The target is a DUF5675 family protein from Hymenobacter, with the sequence: MKTATLVVTRKWLSKKCTVGQLTLNGILFCYTLEDVVRKSGEAKVHSATAIPAGTYPVILNISNRFKKLMPLVQNVPGFAGVRIHPGNTAADTQGCLLVGLSKMQTNDKIYNSQAAYEQLMAKLVEFDRITLTIQ

The starting binder is an antibody Fv, with the heavy and light variable domains: VH: QVQLQESGPGLVKPSETLSLTCAVSGYSIAPSTLYGWIRQPPGKGLEWIGSILKNGYTDYNPSLKSRVTISVDTSKNQFSLKLSSVTAADTAVYYCAGIDFLPSYSENWGQGTLVTVSS VL: QSVLTQPPSVSAAPGQKVTISCSGSSSNIGRSIVSWYQQLPGTAPKRLIYDNNKRPSGIPDRFSGSKSGTSATLGITGLQTGDEADYYCGTGDKSTYEVFGGGTKLEIK

Backbone model:
């Protein structure tokens, strides 16, 4: 059984978004962008709130919207349909995790998201089990 | 070069189960490829039946879901369709297809096989 | 009645151009990517356009796709007699991977 362990380390938190780094089995892979991380007790803002820190199972299944195989993050308290997908800014997230090969110096945008996504997917399809840890 | 070929009985009696196999040749069933079944009644349009991934994830047309089972057999490099409780409305040409987005877009269809539901 | 509406037929002369429309809703074309398929007589369908406007390898650039709002359009320029076929649009719906339009017969006269 081959396991992919994805770890997102949130590094640049702002009022607009959250930028971090993704490792695959301990090796730095790409940057990430999420919605704003909100403190315990703050109200969740629909489609504009990062998922809670924690460890989640991930499966690969088909998105009817994009008509292709995509990662689905499972068992997220208070969230449904959380995916890893391409996108560059907080407006693109809708509660999901975006990936990119580089980031803007101001940490509110990532770049080359489609290429990062394709490279990540090329790796993930080779594994039997996938987990995602957000920290 | 990837090739897909449908096989199975061309005539099925009403109330019985329609059973088809799609043989994949050229390379092994891939985890990144979506394998599917599409049908077309004679003289009519296309209808998606359902799809399967190598890992066993299935997705079915809601209008057919209660009667459809799609499965994959990686040891034989095949995937299959079972459609239960058939009627004359299930008479159609049945196609199998594979869509792969990695490393680049590719799509392959079988030539199609007519299945007639008749007494 | 198909969820996606296409004209039943269109016709044009060789060398001309045509467009084929596909009308849907916010639950399908309005949120999901659109594909176009060509089906020559007696053959399996062939995807002409994926991801709204991209062509698979081997599809000439005289075939084009576009999408706006809840509608999509297939454009074909420099029409040839070999283009006579049925053309289908397809897209994801909320609960369904693929819904197809009813098809458009292109006649070359």
């Amino acid at each position: 059984m081959k396991t992919a362990t994805l770890v997102v380390t949130r590094k640049w938190l702002s009022k607009k978004c959250t930028v971090g780094q993704l490792t695959l089995n301990g090796i730095l892979f790409c940057y990430t962008l999420e919605d704003v991380v909100r403190k315990s007790g703050e109200a969740k803002v629909h489609s504009a709130t990062a998922i809670p820190a924690g460890t989640y199972p991930v499966i690969l299944n088909i998105s009817n919207r994009f008509k292709k195989l995509m990662p689905l993050v499972q068992n997220v308290p208070g969230f449904a349909g959380v995916r890893i997908h391409p996108g560059n800014t907080a407006a693109d997230t809708q509660g999901c995790l975006l990936v990119g090969l580089s980031k803007m110096q101001t940490n509110d945008k990532i770049y080359n998201s489609q290429a990062a996504y394709e490279q990540l997917m090329a790796k993930l399809v080779e594994f039997d089990r996938i987990t995602l840890t957000i920290q | 070069q990837v090739q897909l070929q449908e096989s199975g009985p061309g005539l099925v009696k009403p109330s019985e189960t329609l059973s088809l196999t799609c043989a994949v040749s050229g390379y092994s069933i891939a985890p990144s490829t979506l394998y599917g079944w599409i049908r077309q009644p004679p003289g009519k349009g296309l209808e998606w039946i359902g799809s399967i991934l190598k890992n066993g994830y299935t997705d079915y047309n809601p209008s057919l879901k209660s009667r459809v089972t799609i499965s994959v057999d990686t040891s034989k490099n095949q995937f299959s369709l079972k459609l239960s409780s058939v009627t004359a409305a299930d008479t159609a040409v049945y196609y199998c297809a594979g869509i792969d987005f990695l490393p680049s877009y590719s799509e392959n269809w079988g030539q199609g096989t007519l299945v007639t539901v008749s007494s | 009645q198909s969820v996606l509406t296409q004209p039943p037929s269109v016709s044009a002369a060789p060398g001309q151009k045509v467009t084929i429309s596909c009308s849907g809703s916010s639950s399908n074309i309005g949120r999901s990517i659109v594909s176009w398929y060509q089906q020559l007589p007696g053959t399996a369908p062939k995807r002409l356009i994926y991801d709204n406007n991209k062509r698979p390898s081997g599809i000439p650039d005289r075939f084009s796709g576009s999408k706006s709002g809840t509608s999509a359009t297939l454009g074909i320029t420099g029409l040839q007699t070999g283009d006579e076929a049925d053309y289908y649009c397809g897209t994801g719906d909320k609960s369904t991977y693929e819904v197809f339009g009813g098809g458009t017969k292109l006649e070359i006269k």

Binder residues carry the prefix H: or L: for the heavy or light chain, and target residues carry none. Numbering is sequential along each chain and follows no antibody scheme. Every structure and binding outcome described here is computed, not measured.

The site centres on a target loop bearing N64, R65 and F66, flanked by the strand residues L60, N61 and I62 on one side and K67, K68 and L69 on the other. A helix adds a nonpolar patch of M121, A122 and V125. In the starting model, the heavy chain lies against the strands and helix, while the light chain mainly meets the loop and K67. Each variant is made from the template, meaning the best design so far, and compared with it.

The first mutation, H:L53→W, replaces a CDR-H2 leucine that rests against L69. Relative to the template, it is likely to be highly detrimental to binding. The model finds no reliable placement for the variant, so its contacts are unknown. The rigid indole may simply be too large for the space that leucine fills.

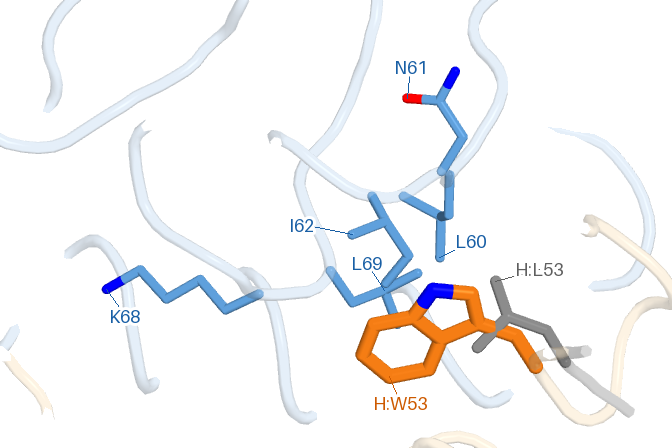
H:L53→W overlaid on the template's pose near L60, N61, I62, K68 and L69, with the old side chain in gray, the new one in orange and target residues in blue. The close-ups each come from a single predicted structure, whose polar contacts are dashed; the description keeps to bonds found in a majority of the models.

H:L34→D changes a CDR-H1 leucine in contact with I62. The computed outcome is negative for binding. The docking becomes uncertain, plausibly because a carboxylate beside isoleucine gives up water without gaining a polar partner.

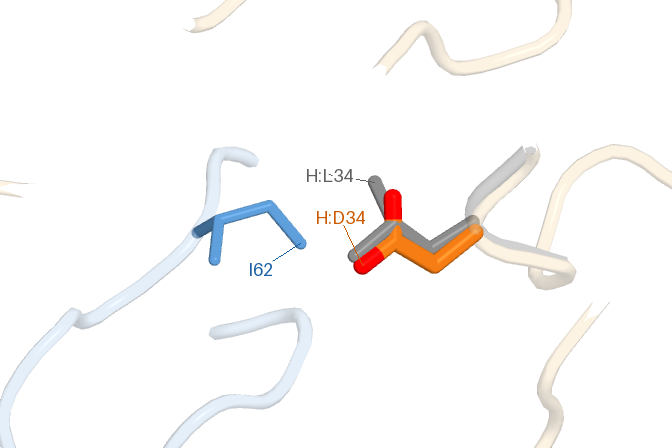
H:L34→D overlaid on the template's pose, beside I62.

H:L:-chain contacts also involve CDR-L3, where L:G92→H alters a glycine that only grazes N64 and K67. This variant is predicted to be a much weaker binder. No dependable complex emerges. Glycine has no side chain, so its sparse contacts may reflect a tight space that cannot take an imidazole ring.

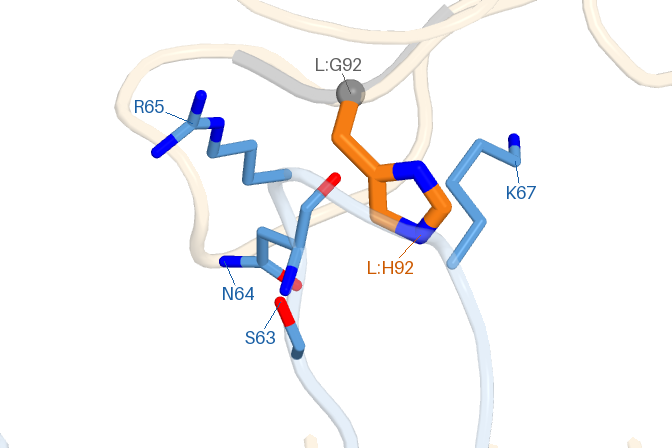
L:G92→H overlaid on the template's pose, with S63, N64, R65 and K67.

L:Y97→E replaces a CDR-L3 tyrosine that lies against I62 and K67 and makes backbone hydrogen bonds to N64 and K67. With the template as the baseline, it sharply lowers predicted affinity. The new arrangement cannot be resolved. Although glutamate could in principle pair with lysine, K67 already forms a salt bridge with L:E98, so the mutation probably trades useful aromatic packing for a redundant charge.

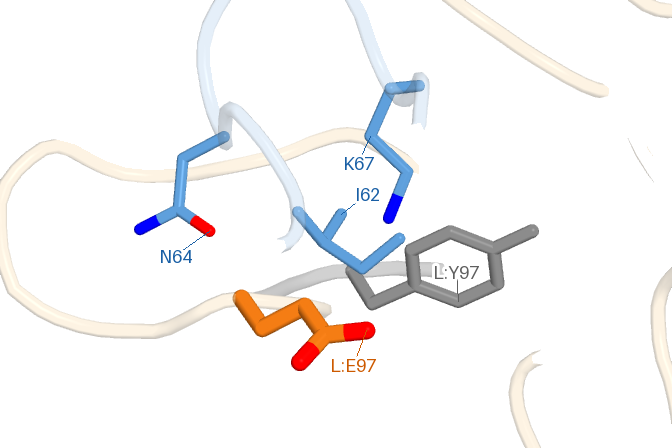
L:Y97→E with I62, N64 and K67.

L:G92→Y puts tyrosine in place of the glycine that brushes N64 and K67. The variant's modelled grip on the target loosens greatly. As with histidine, no trustworthy binding mode is found, which again suggests crowding.

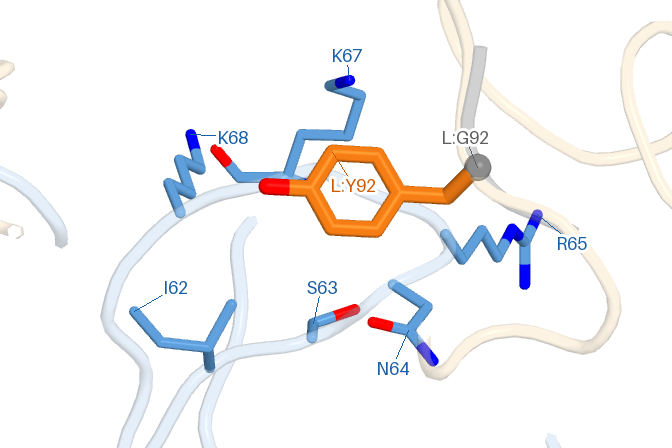
L:G92→Y overlaid on the template's pose, with I62, S63, N64, R65, K67 and K68.

H:F101→Y adds a hydroxyl to the CDR-H3 ring that contacts K67 and K68. It is likely to be neutral for binding. The tyrosine keeps only the K68 contact, while L:D51 gains a salt bridge with K68 and L:Y97 a hydrogen bond to the K67 backbone. These gains may merely offset the lost packing, and the template is unchanged.

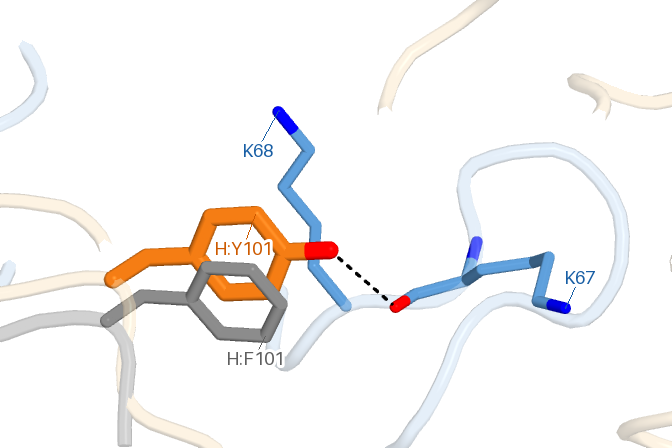
H:F101→Y with K67 and K68.

H:S32→G removes a CDR-H1 side chain that touches V125. Computed against the template, the outcome is flat. Glycine only skims L69 and V125, suggesting that the serine's contact contributes little. The mutation is not retained.

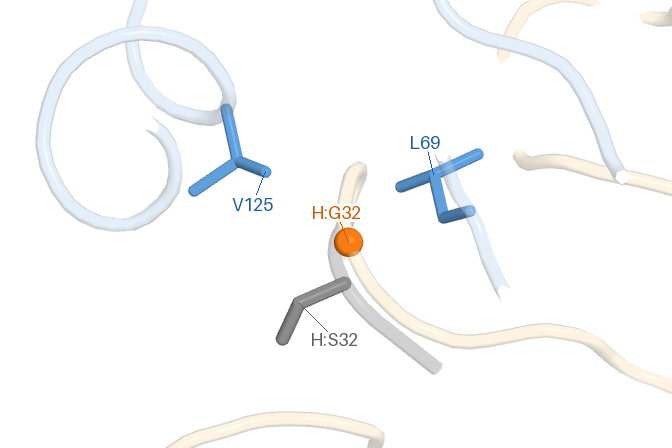
H:S32→G with L69 and V125.

In the light chain, L:S32→Q lengthens a CDR-L1 residue that sits against R65. The variant is expected to bind more weakly than the template. Its placement is too uncertain for contacts to be read, but glutamine may be too long for such a close approach to the loop.

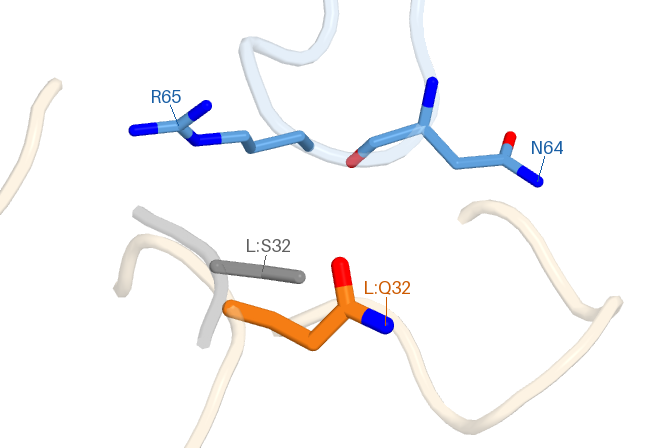
L:S32→Q with N64 and R65.

H:Y57→W enlarges a CDR-H2 aromatic residue that contacts N61. It raises predicted affinity far above baseline, and this variant becomes the template. Tryptophan keeps the N61 contact and also reaches I62. Across the interface, L:S32 exchanges its packing against R65 for a hydrogen bond to the N64 backbone, and L:Y97 loses its backbone hydrogen bond to N64. The gain probably comes from the broader indole covering more of the strand, including a hydrophobic side chain.

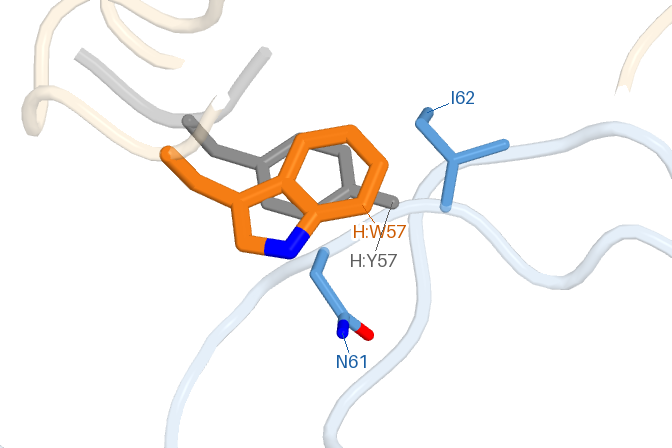
H:Y57→W with N61 and I62.

On this template, L:G92→F replaces the glycine that lightly touches N64 and K67. The predicted hold on the target loosens severely, and no credible pose is obtained. Histidine, tyrosine and phenylalanine differ in polarity yet fare alike, making ring bulk the likeliest cause.

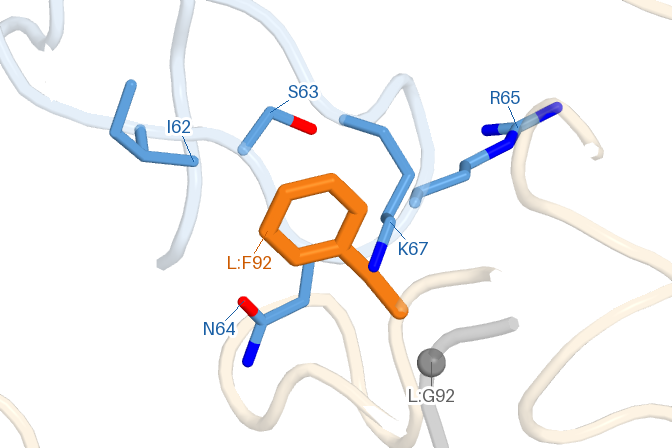
L:G92→F overlaid on the template's pose, with I62, S63, N64, R65 and K67.

L:I33→L reshapes a CDR-L1 residue that contacts F66 and K67 and shares a backbone-to-backbone hydrogen bond with R65. The predicted effect on binding is neutral, so isoleucine stays. Leucine preserves the hydrogen bond and the F66 contact but lets go of K67. Elsewhere, L:S32 touches R65 again, L:D51 pairs with K68, and the L:K94 backbone bonds to N64. The tolerance may arise because a main-chain hydrogen bond requires no particular side chain.

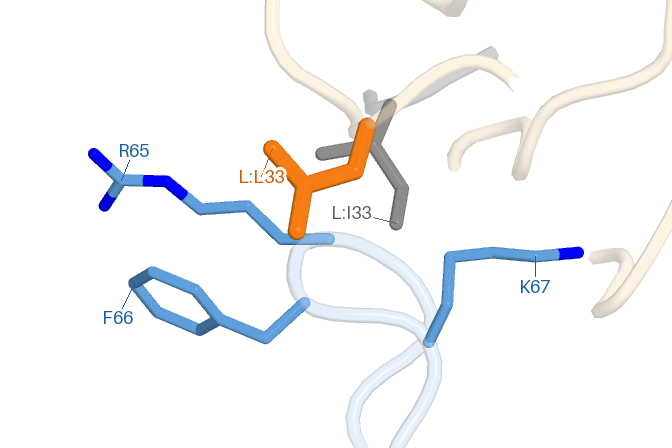
L:I33→L with R65, F66 and K67.

H:W57→M substitutes a flexible thioether for the indole spanning N61 and I62. The computed result is unfavorable for binding. Methionine reaches only N61. The backbones of L:R31 and L:D93 gain hydrogen bonds to R65 and N64 respectively, and L:S32 swaps its N64 bond for packing against R65. The decline despite these new bonds supports the inference that a broad ring reaching I62 matters.

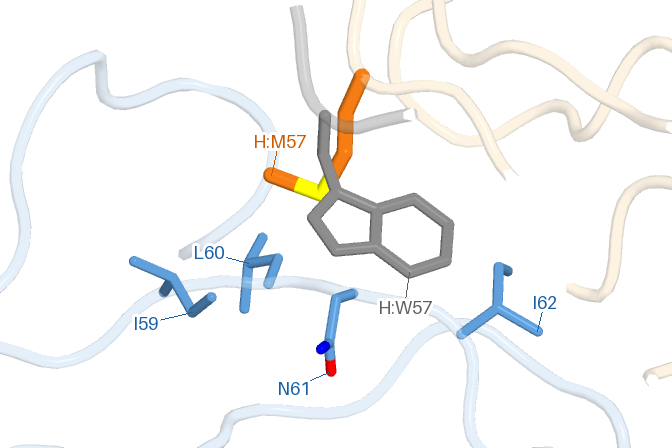
H:W57→M with I59, L60, N61 and I62.

H:L102→V shortens the CDR-H3 leucine that now rests on M121 and V125. The variant is modelled as an about equally effective binder and is not carried forward. Valine touches both residues and A122, while L:S32 gains contact with R65 and L:K94 a backbone hydrogen bond to N64. The helical patch seems to accept either aliphatic side chain.

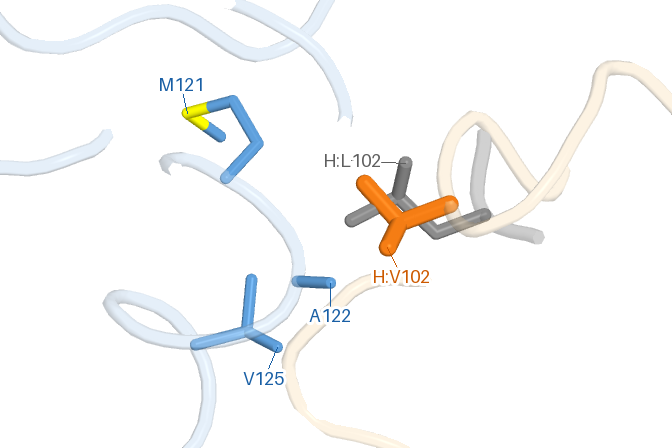
H:L102→V with M121, A122 and V125.

H:F101→I removes a ring that, in this template, contacts I62, K68 and L69. Predicted affinity stays near baseline, and phenylalanine is kept. Isoleucine touches only K68. Meanwhile, H:L53 reaches I62, the L:R31 backbone bonds to R65, L:S32 trades its N64 bond for contact with R65, and H:S32 leaves V125. Such rearrangement may compensate for the smaller side chain.

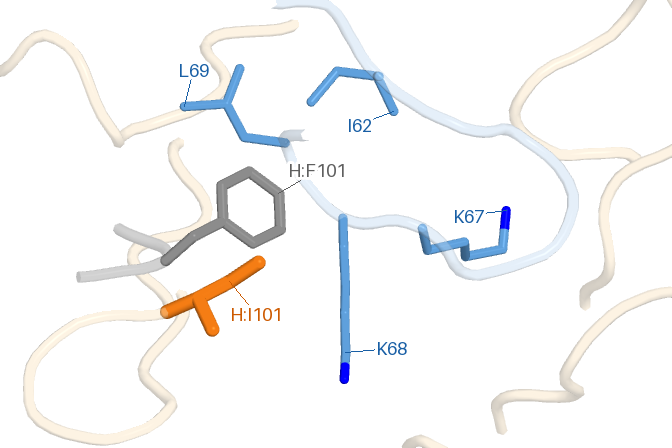
H:F101→I with I62, K67, K68 and L69.

L:I33→M places an unbranched side chain at the position that touches F66 and K67 and bonds to the R65 backbone. The modelled grip neither tightens nor loosens appreciably, and the template stands. Methionine keeps all these interactions, so it appears to do much the same job as isoleucine. The salt bridge between L:D51 and K68 forms again, still without a net benefit.

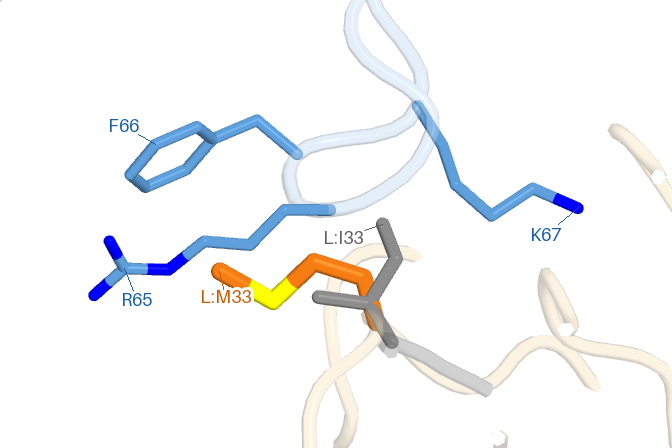
L:I33→M with R65, F66 and K67.

L:R31→Y replaces a CDR-L1 arginine that makes only glancing contact with R65. It is likely to be beneficial for binding, and the variant becomes the template. Tyrosine lies against both N64 and R65, L:S32 regains its packing against R65, and the backbones of L:D93 and L:K94 form hydrogen bonds to N64. The ring plausibly supplies a flat surface for the loop while removing a positive charge near R65. The accompanying contacts have each appeared in variants that did not improve, which points to the substitution itself as the main cause.

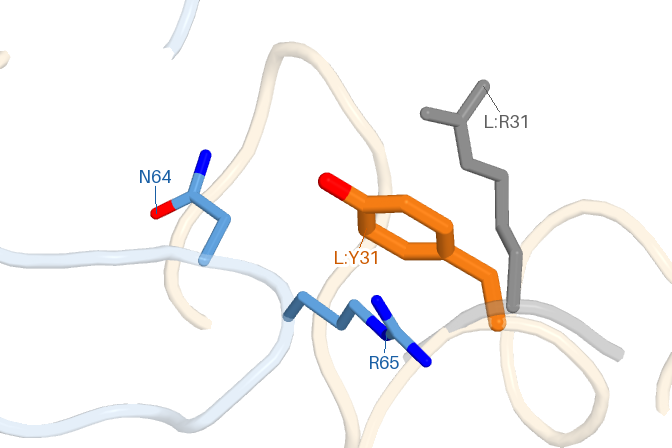
L:R31→Y with N64 and R65.

The best design overall is H:Y57→W/L:R31→Y, with the sequences: VH: QVQLQESGPGLVKPSETLSLTCAVSGYSIAPSTLYGWIRQPPGKGLEWIGSILKNGWTDYNPSLKSRVTISVDTSKNQFSLKLSSVTAADTAVYYCAGIDFLPSYSENWGQGTLVTVSS VL: QSVLTQPPSVSAAPGQKVTISCSGSSSNIGYSIVSWYQQLPGTAPKRLIYDNNKRPSGIPDRFSGSKSGTSATLGITGLQTGDEADYYCGTGDKSTYEVFGGGTKLEIK

It is predicted to bind far better than the starting Fv, and its interface is modelled with confidence. That model also shows H:N55 hydrogen bonded to the L60 backbone, and L:S32 to the backbone of both N64 and R65. The framework residue L:R47 lies close to the like charge of K67, a possible liability that no variant tests.

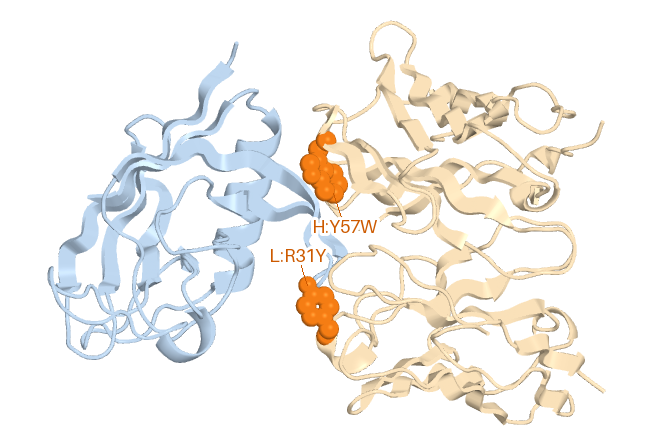
The final complex, with the target in pale blue, the binder in pale orange and the side chains of H:Y57→W/L:R31→Y as orange spheres.

Taken together, the predictions favor aromatic side chains along the stretch from N61 to K67: tryptophan at H:57 across N61 and I62, tyrosine at L:31 against N64 and R65, and tyrosine at L:97 against I62 and K67. Around them, they favor keeping leucine at H:34 and H:53, serine at L:32 and glycine at L:92. The backbone bond from L:33 to R65 and the salt bridge from L:E98 to K67 are present in both the starting and final designs, though no variant isolates their worth.

There is latitude for isoleucine, leucine or methionine at L:33, phenylalanine, tyrosine or isoleucine at H:101, leucine or valine at H:102, and serine or glycine at H:32. The predictions disfavor rings at L:92, tryptophan at H:53, glutamine at L:32, methionine at H:57, and acidic replacements at H:34 or L:97, where the binder meets the hydrophobic I62.